Mutations in a nanobody designed against EngB

The target was the probable GTP-binding protein EngB from Myxococcota.

Target sequence: MSRAHPRPKTTFVTSAASPKDFPPPSLPELAVVGRSNVGKSSLINALVGQDGLARTSRTPGRTQLINWFHVEAKPPFHLVDLPGYGYAKVPAGMRDSWKPLIESYLSKRTTLAGVLLLIDVRRGAEVEELDFVPWLAERQVPIVVALTKSDKLAKNKRMLEVTRARQALSLTRDPYAVSVQDGETIEPVWRALIKLVQPA

Starting nanobody, numbered sequentially along the chain: QVQLAETGGGLVQPGGARTLSCAASESIFRRFDMGWYRQAPGKPRELVAEITRDGSTNYGDSLKGRFTISRDNAANTVNLQMNNLAPEDTALYYCNAARQLEQITLEYWGQGTQVTVSS

Modelled complex:
Amino acid sequence: MSRAHPRPKTTFVTSAASPKDFPPPSLPELAVVGRSNVGKSSLINALVGQDGLARTSRTPGRTQLINWFHVEAKPPFHLVDLPGYGYAKVPAGMRDSWKPLIESYLSKRTTLAGVLLLIDVRRGAEVEELDFVPWLAERQVPIVVALTKSDKLAKNKRMLEVTRARQALSLTRDPYAVSVQDGETIEPVWRALIKLVQPA
Amino acid sequence: QVQLAETGGGLVQPGGARTLSCAASESIFRRFDMGWYRQAPGKPRELVAEITRDGSTNYGDSLKGRFTISRDNAANTVNLQMNNLAPEDTALYYCNAARQLEQITLEYWGQGTQVTVSS
């Protein structure tokens, strides 16, 4: 009987609302980012196996924080939960404050080992992701792309959306089609992430 | 900003030899696989040689045995030794650096250095 992966113990470390609050760099960091409502919190809980560890927010306009979690994997690392982008119903000024925080973290964080970019499979890559991927690549940040909520599409449509996203983002390997209901889809994402935090 | 700088081009007589050098920043040199490509007028760019960070090498078809690629870790350069040059080796030679960032490949190209083989 196959298992997805061990679900390592994970504990909350801290939150930051501004760059001043970022904790001192220490362990390698894997950041998770995506549009609001992409299913980020559910996927984080599936990766580390503890329900409710990452907070889910569906309330527009709420202040968004960066959250650090210590993951007792081998090797240990910090999982960094970035605020969602692209809220259509938030005031423009509030959305603008999120973008500087995310960019500050991603552009300057010395321990950043890679980014997990989440895209809803039914929405596909949009202008934000089309801009974001080259921006990260220019900074030499490894990128893992996962298409979330893949169970919402029939299998043949999933494969079409995988190809479409790969081409749109100019990826050299297919993005992962994932569903939190299916641990077999989660395991390849976990393997890709743990590879990024291995010692040099 | 210049990421890769080629040197060593010029005019060479048939049968002659030449060494091309590509200088890279330390961060590119340490993290990237490096290589040489060439493009003759009116032809597509083609692989000449590549060398991984670990020293594994790969050569374009029909170039094996005459050309040797190597890394100089002290100088942060990748060198291409070309022997027994012929007029068909006349081309603009480009240095390339490539790094796999999981699902994308980041590439840098030099400006190129001309090698001309004439009688």

All structures and outcomes here were predicted by computation, and none was measured.

The first design put histidine in place of Leu101 and alanine in place of Thr105, both in the nanobody's CDR3 loop. Leu101 had rested against target Ala137, Gln140, Val141 and Pro142, while Thr105 grazed Thr172. The modelled interaction got weaker. No reliable pose emerged, but histidine may have been too polar for that largely nonpolar patch.

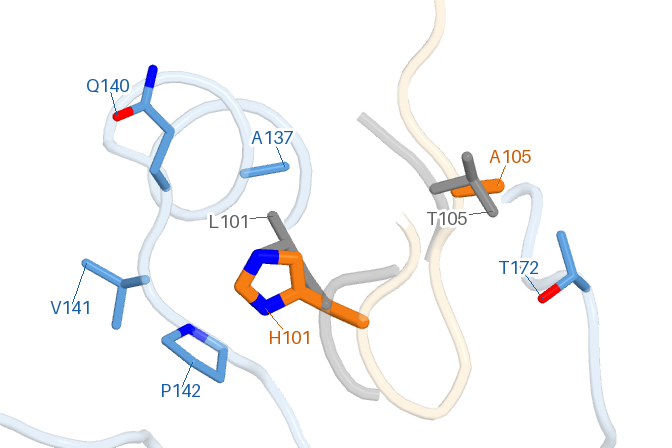
Histidine at 101 and alanine at 105 are shown with target Ala137, Pro142 and Thr172 (old side chains gray, new ones orange, target blue). Dashes in these pictures mark polar contacts in a single prediction; the text goes by what most predictions agree on, which may be fewer bonds.

Next came glutamine in place of Arg99, tyrosine in place of Gln100 and glutamine in place of Tyr108. Arg99 and Gln100 had hydrogen-bonded to target Gln140 and Thr172 respectively, and Tyr108 had skimmed Glu138. This design was inferior by the score, and its uncertain placement left the cause open.

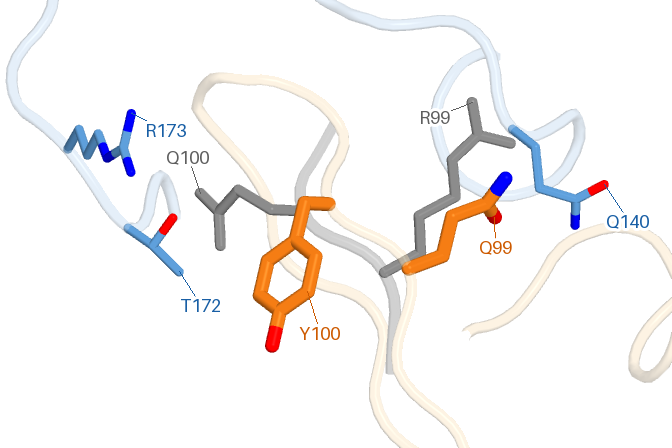
Glutamine at 99 and tyrosine at 100 appear with target Gln140 and Thr172.

Valine in place of Arg99 was paired with alanine in place of Leu106, which had leaned on target Ala137 and Gln140. The modelled interaction weakened. No dependable pose was found, though alanine was perhaps too short to cover the same surface.

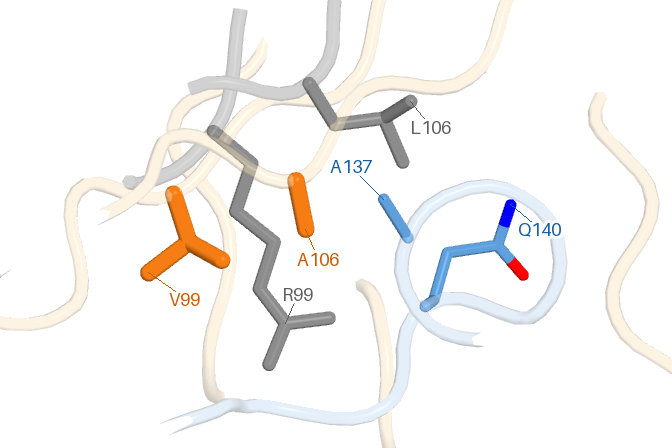
Valine at 99 and alanine at 106 appear with target Ala137 and Gln140.

Another design had methionine in place of Phe32, a CDR1 residue lying against target Gln140, and phenylalanine in place of Tyr108. It was about level by the score, so the starting nanobody remained the template. Met32 still met Gln140, and Phe108 made no lasting contact. New packing on Gln140 by nanobody Arg31 and Arg99 may have offset contacts lost by Gln100 and Ile104.

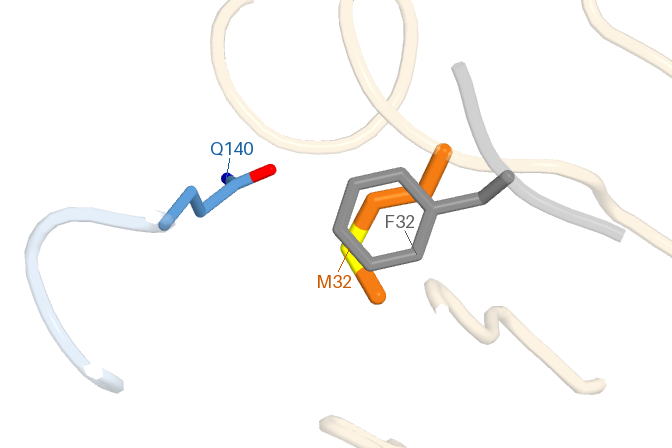
Methionine at 32 is drawn with target Gln140.

Valine in place of Leu101 came with phenylalanine in place of Glu102, which had formed salt bridges to target Arg173 and Lys195. The result was inferior by the score. Without a trustworthy pose, the shortened side chain and the lost charge could not be assessed separately.

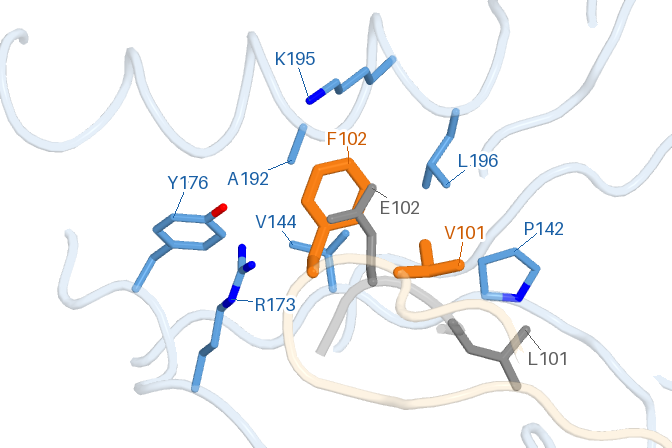
Valine at 101 and phenylalanine at 102 appear with target Pro142, Arg173 and Lys195.

The same positions then took phenylalanine in place of Leu101 and leucine in place of Glu102. The modelled interaction got weaker, with no settled pose. Possibly the ring fitted leucine's patch poorly.

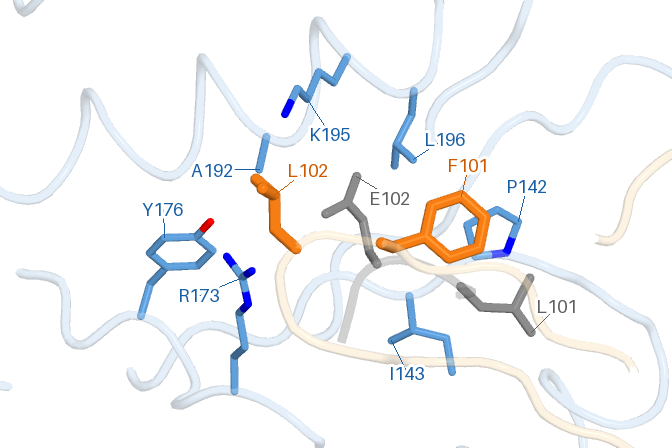
Phenylalanine at 101 and leucine at 102 appear with target Pro142, Ile143 and Arg173.

The next design carried lysine in place of Arg31, which had brushed target Gln140, and methionine in place of Gln103. That glutamine had touched target Val144 and hydrogen-bonded to the backbone of Val145 and Asp174. The modelled interaction became far stronger, and this design became the template.

Met103 kept the main-chain hydrogen bonds to target Ile143 and Thr172 and nestled among Val144, Val145, Leu171, Arg173, Pro175 and Tyr176, while nanobody Gln100 lost its bond to Thr172. Lys31 remained peripheral. A flexible, nonpolar chain plausibly suited this mostly hydrophobic pocket, although neither mutation was tested alone.

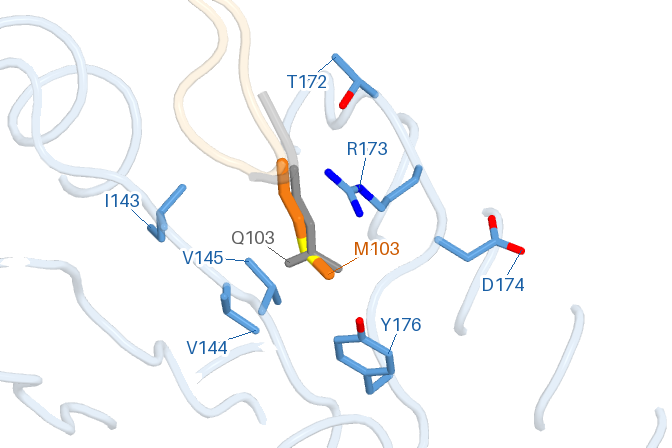
Methionine at 103 is drawn with target Val144, Val145 and Tyr176.

Onto this template went lysine in place of Leu101, valine in place of Met103 and glutamine in place of Leu106. Both leucines had touched target Ala137, and methionine had occupied the pocket. The design was far inferior by the score and could not be placed reliably. Adding charge and polarity while shortening the pocket residue probably sacrificed hydrophobic packing.

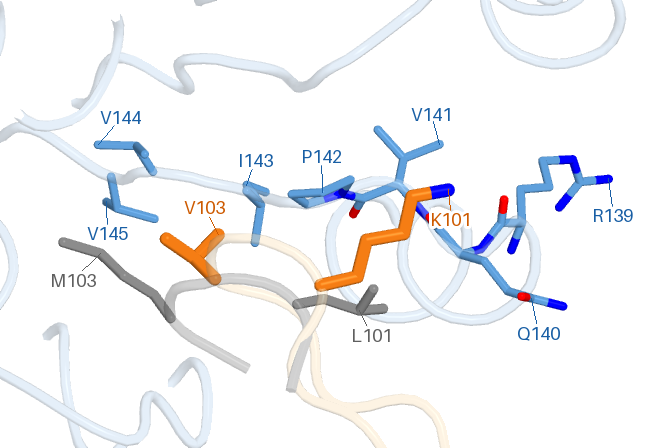
Lysine at 101 and valine at 103 are overlaid on the template's pose, with target Gln140, Pro142 and Val144.

Phenylalanine was then put in place of both Arg99 and Leu106, the respective partners of target Gln140 and Ala137. The modelled interaction weakened sharply. No clear pose resulted, so crowding by the rings was only a possibility.

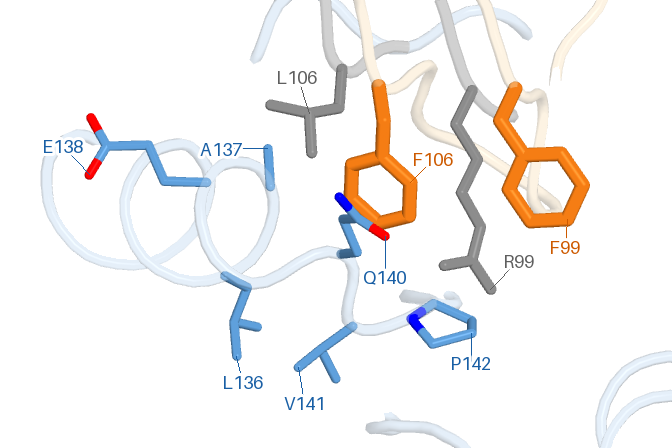
Phenylalanines at 99 and 106 appear with target Ala137, Glu138 and Gln140.

A further design combined valine in place of Glu102, glutamine in place of Met103 and valine in place of Ile104. Besides its salt bridges, the template's Glu102 had touched target Ile143, Val144 and Leu196, while Ile104 met Val133, Ala137, Ile143 and Leu171. By the score, the combination was inferior.

Val102 retained the packing but lost the salt bridges, and Val104 hardly reached its neighbours. Gln103 regained its hydrogen bonds but gave up packing against target Val144, Val145 and Pro175. Looser packing likely contributed, despite a new bond from nanobody Thr105 to target Thr172.

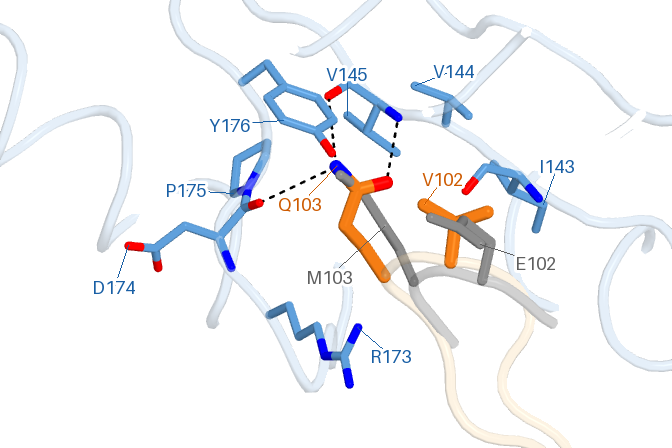
Valine at 102 and glutamine at 103 appear with target Val144, Val145 and Asp174.

Isoleucine in place of Glu102 and leucine in place of Met103 were joined by aspartate in place of Glu107, which had no regular target partner. The modelled interaction got much weaker, and the pose was unresolved. Branched leucine may have fitted the pocket less well than methionine.

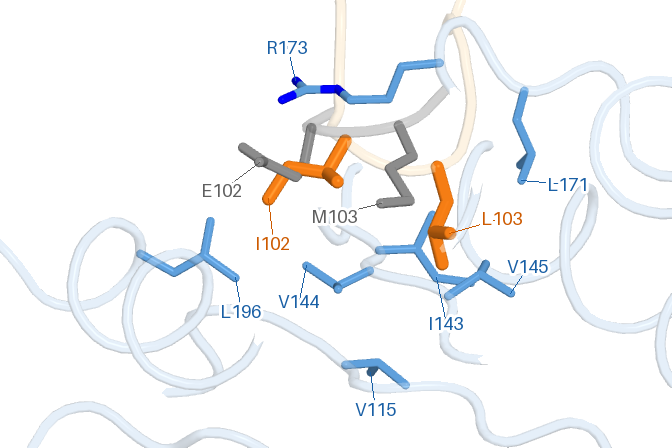
Isoleucine at 102 and leucine at 103 are overlaid on the template's pose, with target Val144, Leu171 and Leu196.

Then came methionine in place of the salt-bridging Glu102, tryptophan in place of the pocket's Met103 and phenylalanine in place of Leu106. This design proved far inferior by the score. It yielded no credible pose, and tryptophan was perhaps too bulky.

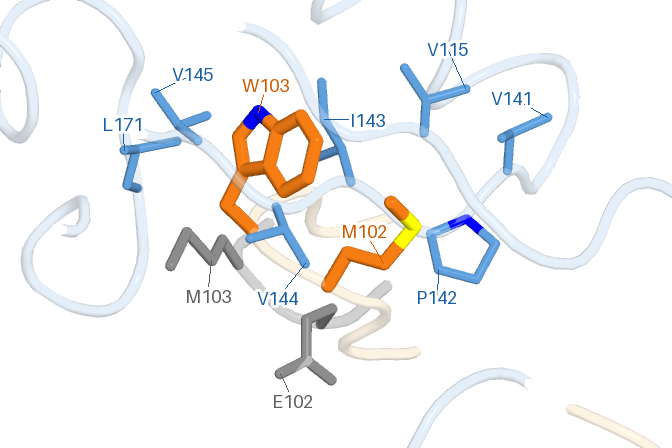
Methionine at 102 and tryptophan at 103 are overlaid on the template's pose, with target Ile143, Val145 and Leu171.

Phenylalanine in place of Glu102, the partner of target Arg173 and Lys195, was next paired with valine in place of Ile104, beside Val133 and Leu171. The modelled interaction got stronger, and both mutations entered the template. Phe102 lay against target Val144, Arg173, Tyr176, Ala192 and Leu196 and kept a backbone hydrogen bond to Arg173, while Val104 packed only against Ile143.

Covering this largely nonpolar surface with a ring probably outweighed the lost salt bridges. Each mutation had appeared in an inferior design, so context seemed to matter: this time Leu101 and Met103 were both present.

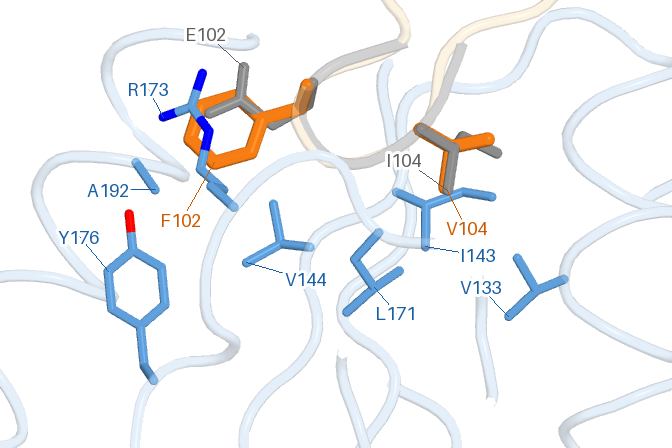
Phenylalanine at 102 and valine at 104 appear with target Ile143, Tyr176 and Ala192.

The following design used lysine in place of Arg53, serine in place of Asn58 and leucine in place of Arg99. The first two, in CDR2, had made no consistent contact, whereas Arg99 had hydrogen-bonded to target Gln140. It was superior by the score and became the template. The CDR2 positions still lacked steady contacts, Leu99 packed against Gln140, and nanobody Lys31 now supplied a hydrogen bond to it. That division of labour may explain the gain, though leucine was not tested alone.

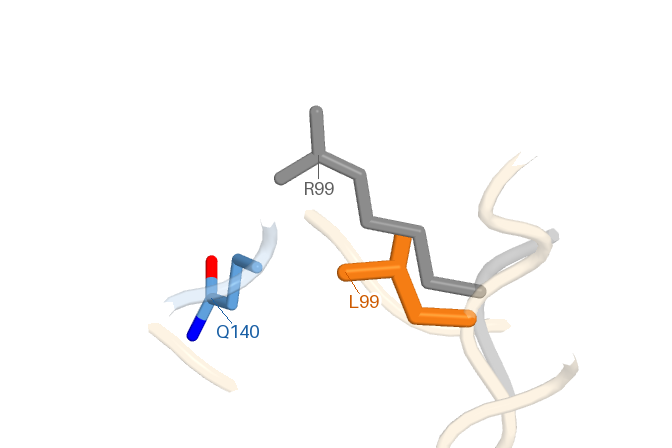
Leucine at 99 is drawn with target Gln140.

Serine in place of Phe102 and phenylalanine in place of Met103 altered residues that had both touched target Val144 and Arg173. The modelled interaction became far weaker, with no convincing pose. Serine probably left nonpolar surface uncovered, and the rigid ring may have crowded the pocket.

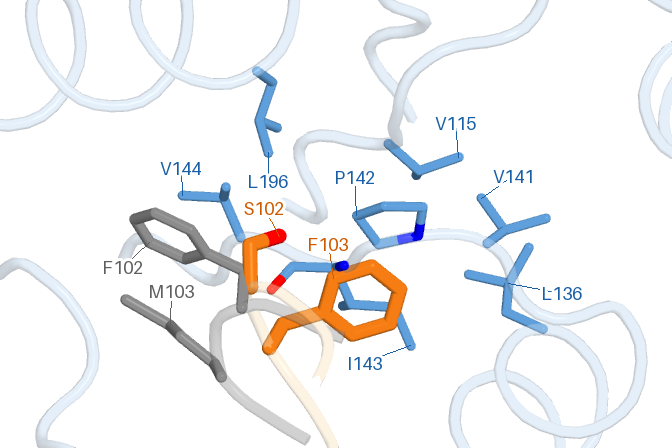
Serine at 102 and phenylalanine at 103 are overlaid on the template's pose, with target Ile143, Val144 and Leu196.

Asparagine in place of Lys31, the hydrogen-bond partner of target Gln140, accompanied tyrosine in place of Leu101, beside Val141 and Pro142. The design was far inferior by the score. Its pose was uncertain, but asparagine may have lacked reach, or tyrosine room.

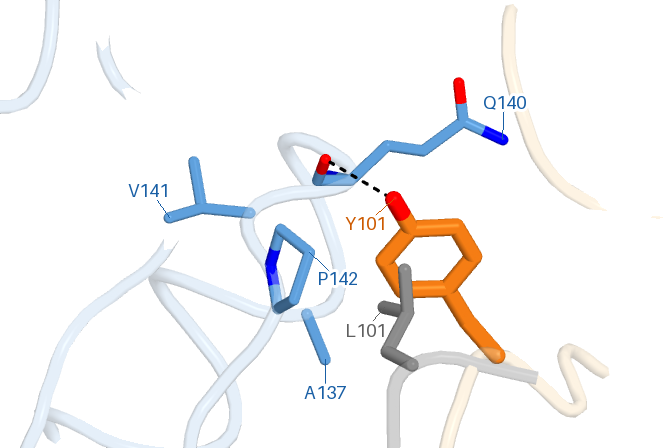
Tyrosine at 101 is drawn with target Ala137, Gln140, Val141 and Pro142.

The best design, far superior to the start by the score, carried Lys31, Lys53, Ser58, Leu99, Phe102, Met103 and Val104, and its interface was predicted with confidence.

Final sequence: QVQLAETGGGLVQPGGARTLSCAASESIFRKFDMGWYRQAPGKPRELVAEITKDGSTSYGDSLKGRFTISRDNAANTVNLQMNNLAPEDTALYYCNAALQLFMVTLEYWGQGTQVTVSS

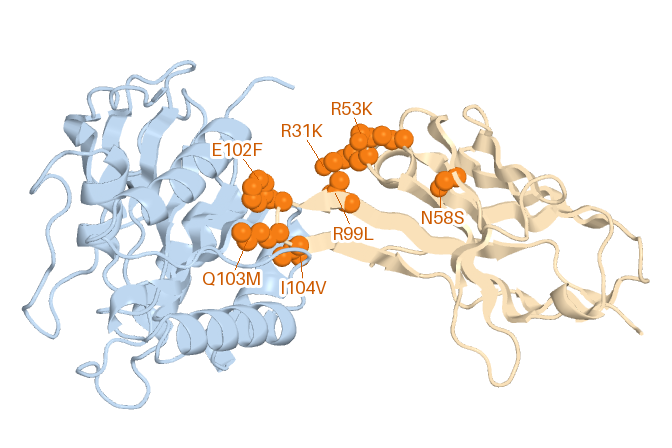
The final complex is shown with the target pale blue, the nanobody pale orange and the mutated side chains as orange spheres.

Overall, the predictions favored a hydrophobic CDR3 whose backbone at 101 and 103 hydrogen-bonded to target Ile143 and Thr172. Its core was leucine at 101 against target Val141 and Pro142, phenylalanine at 102 against Ala192 and Leu196, and slender methionine at 103 among Val145, Leu171 and Tyr176. Aliphatic side chains at 104 and 106 flanked that core, while nanobody Lys31, Phe32 and Leu99 surrounded target Gln140.

The predictions disfavored every design that replaced Leu101 or Leu106, or put a branched or aromatic residue at 103. Those mutations always came with others, so they were choices to avoid provisionally. Greater hydrophobicity alone did not suffice, and side-chain shape appeared to matter too.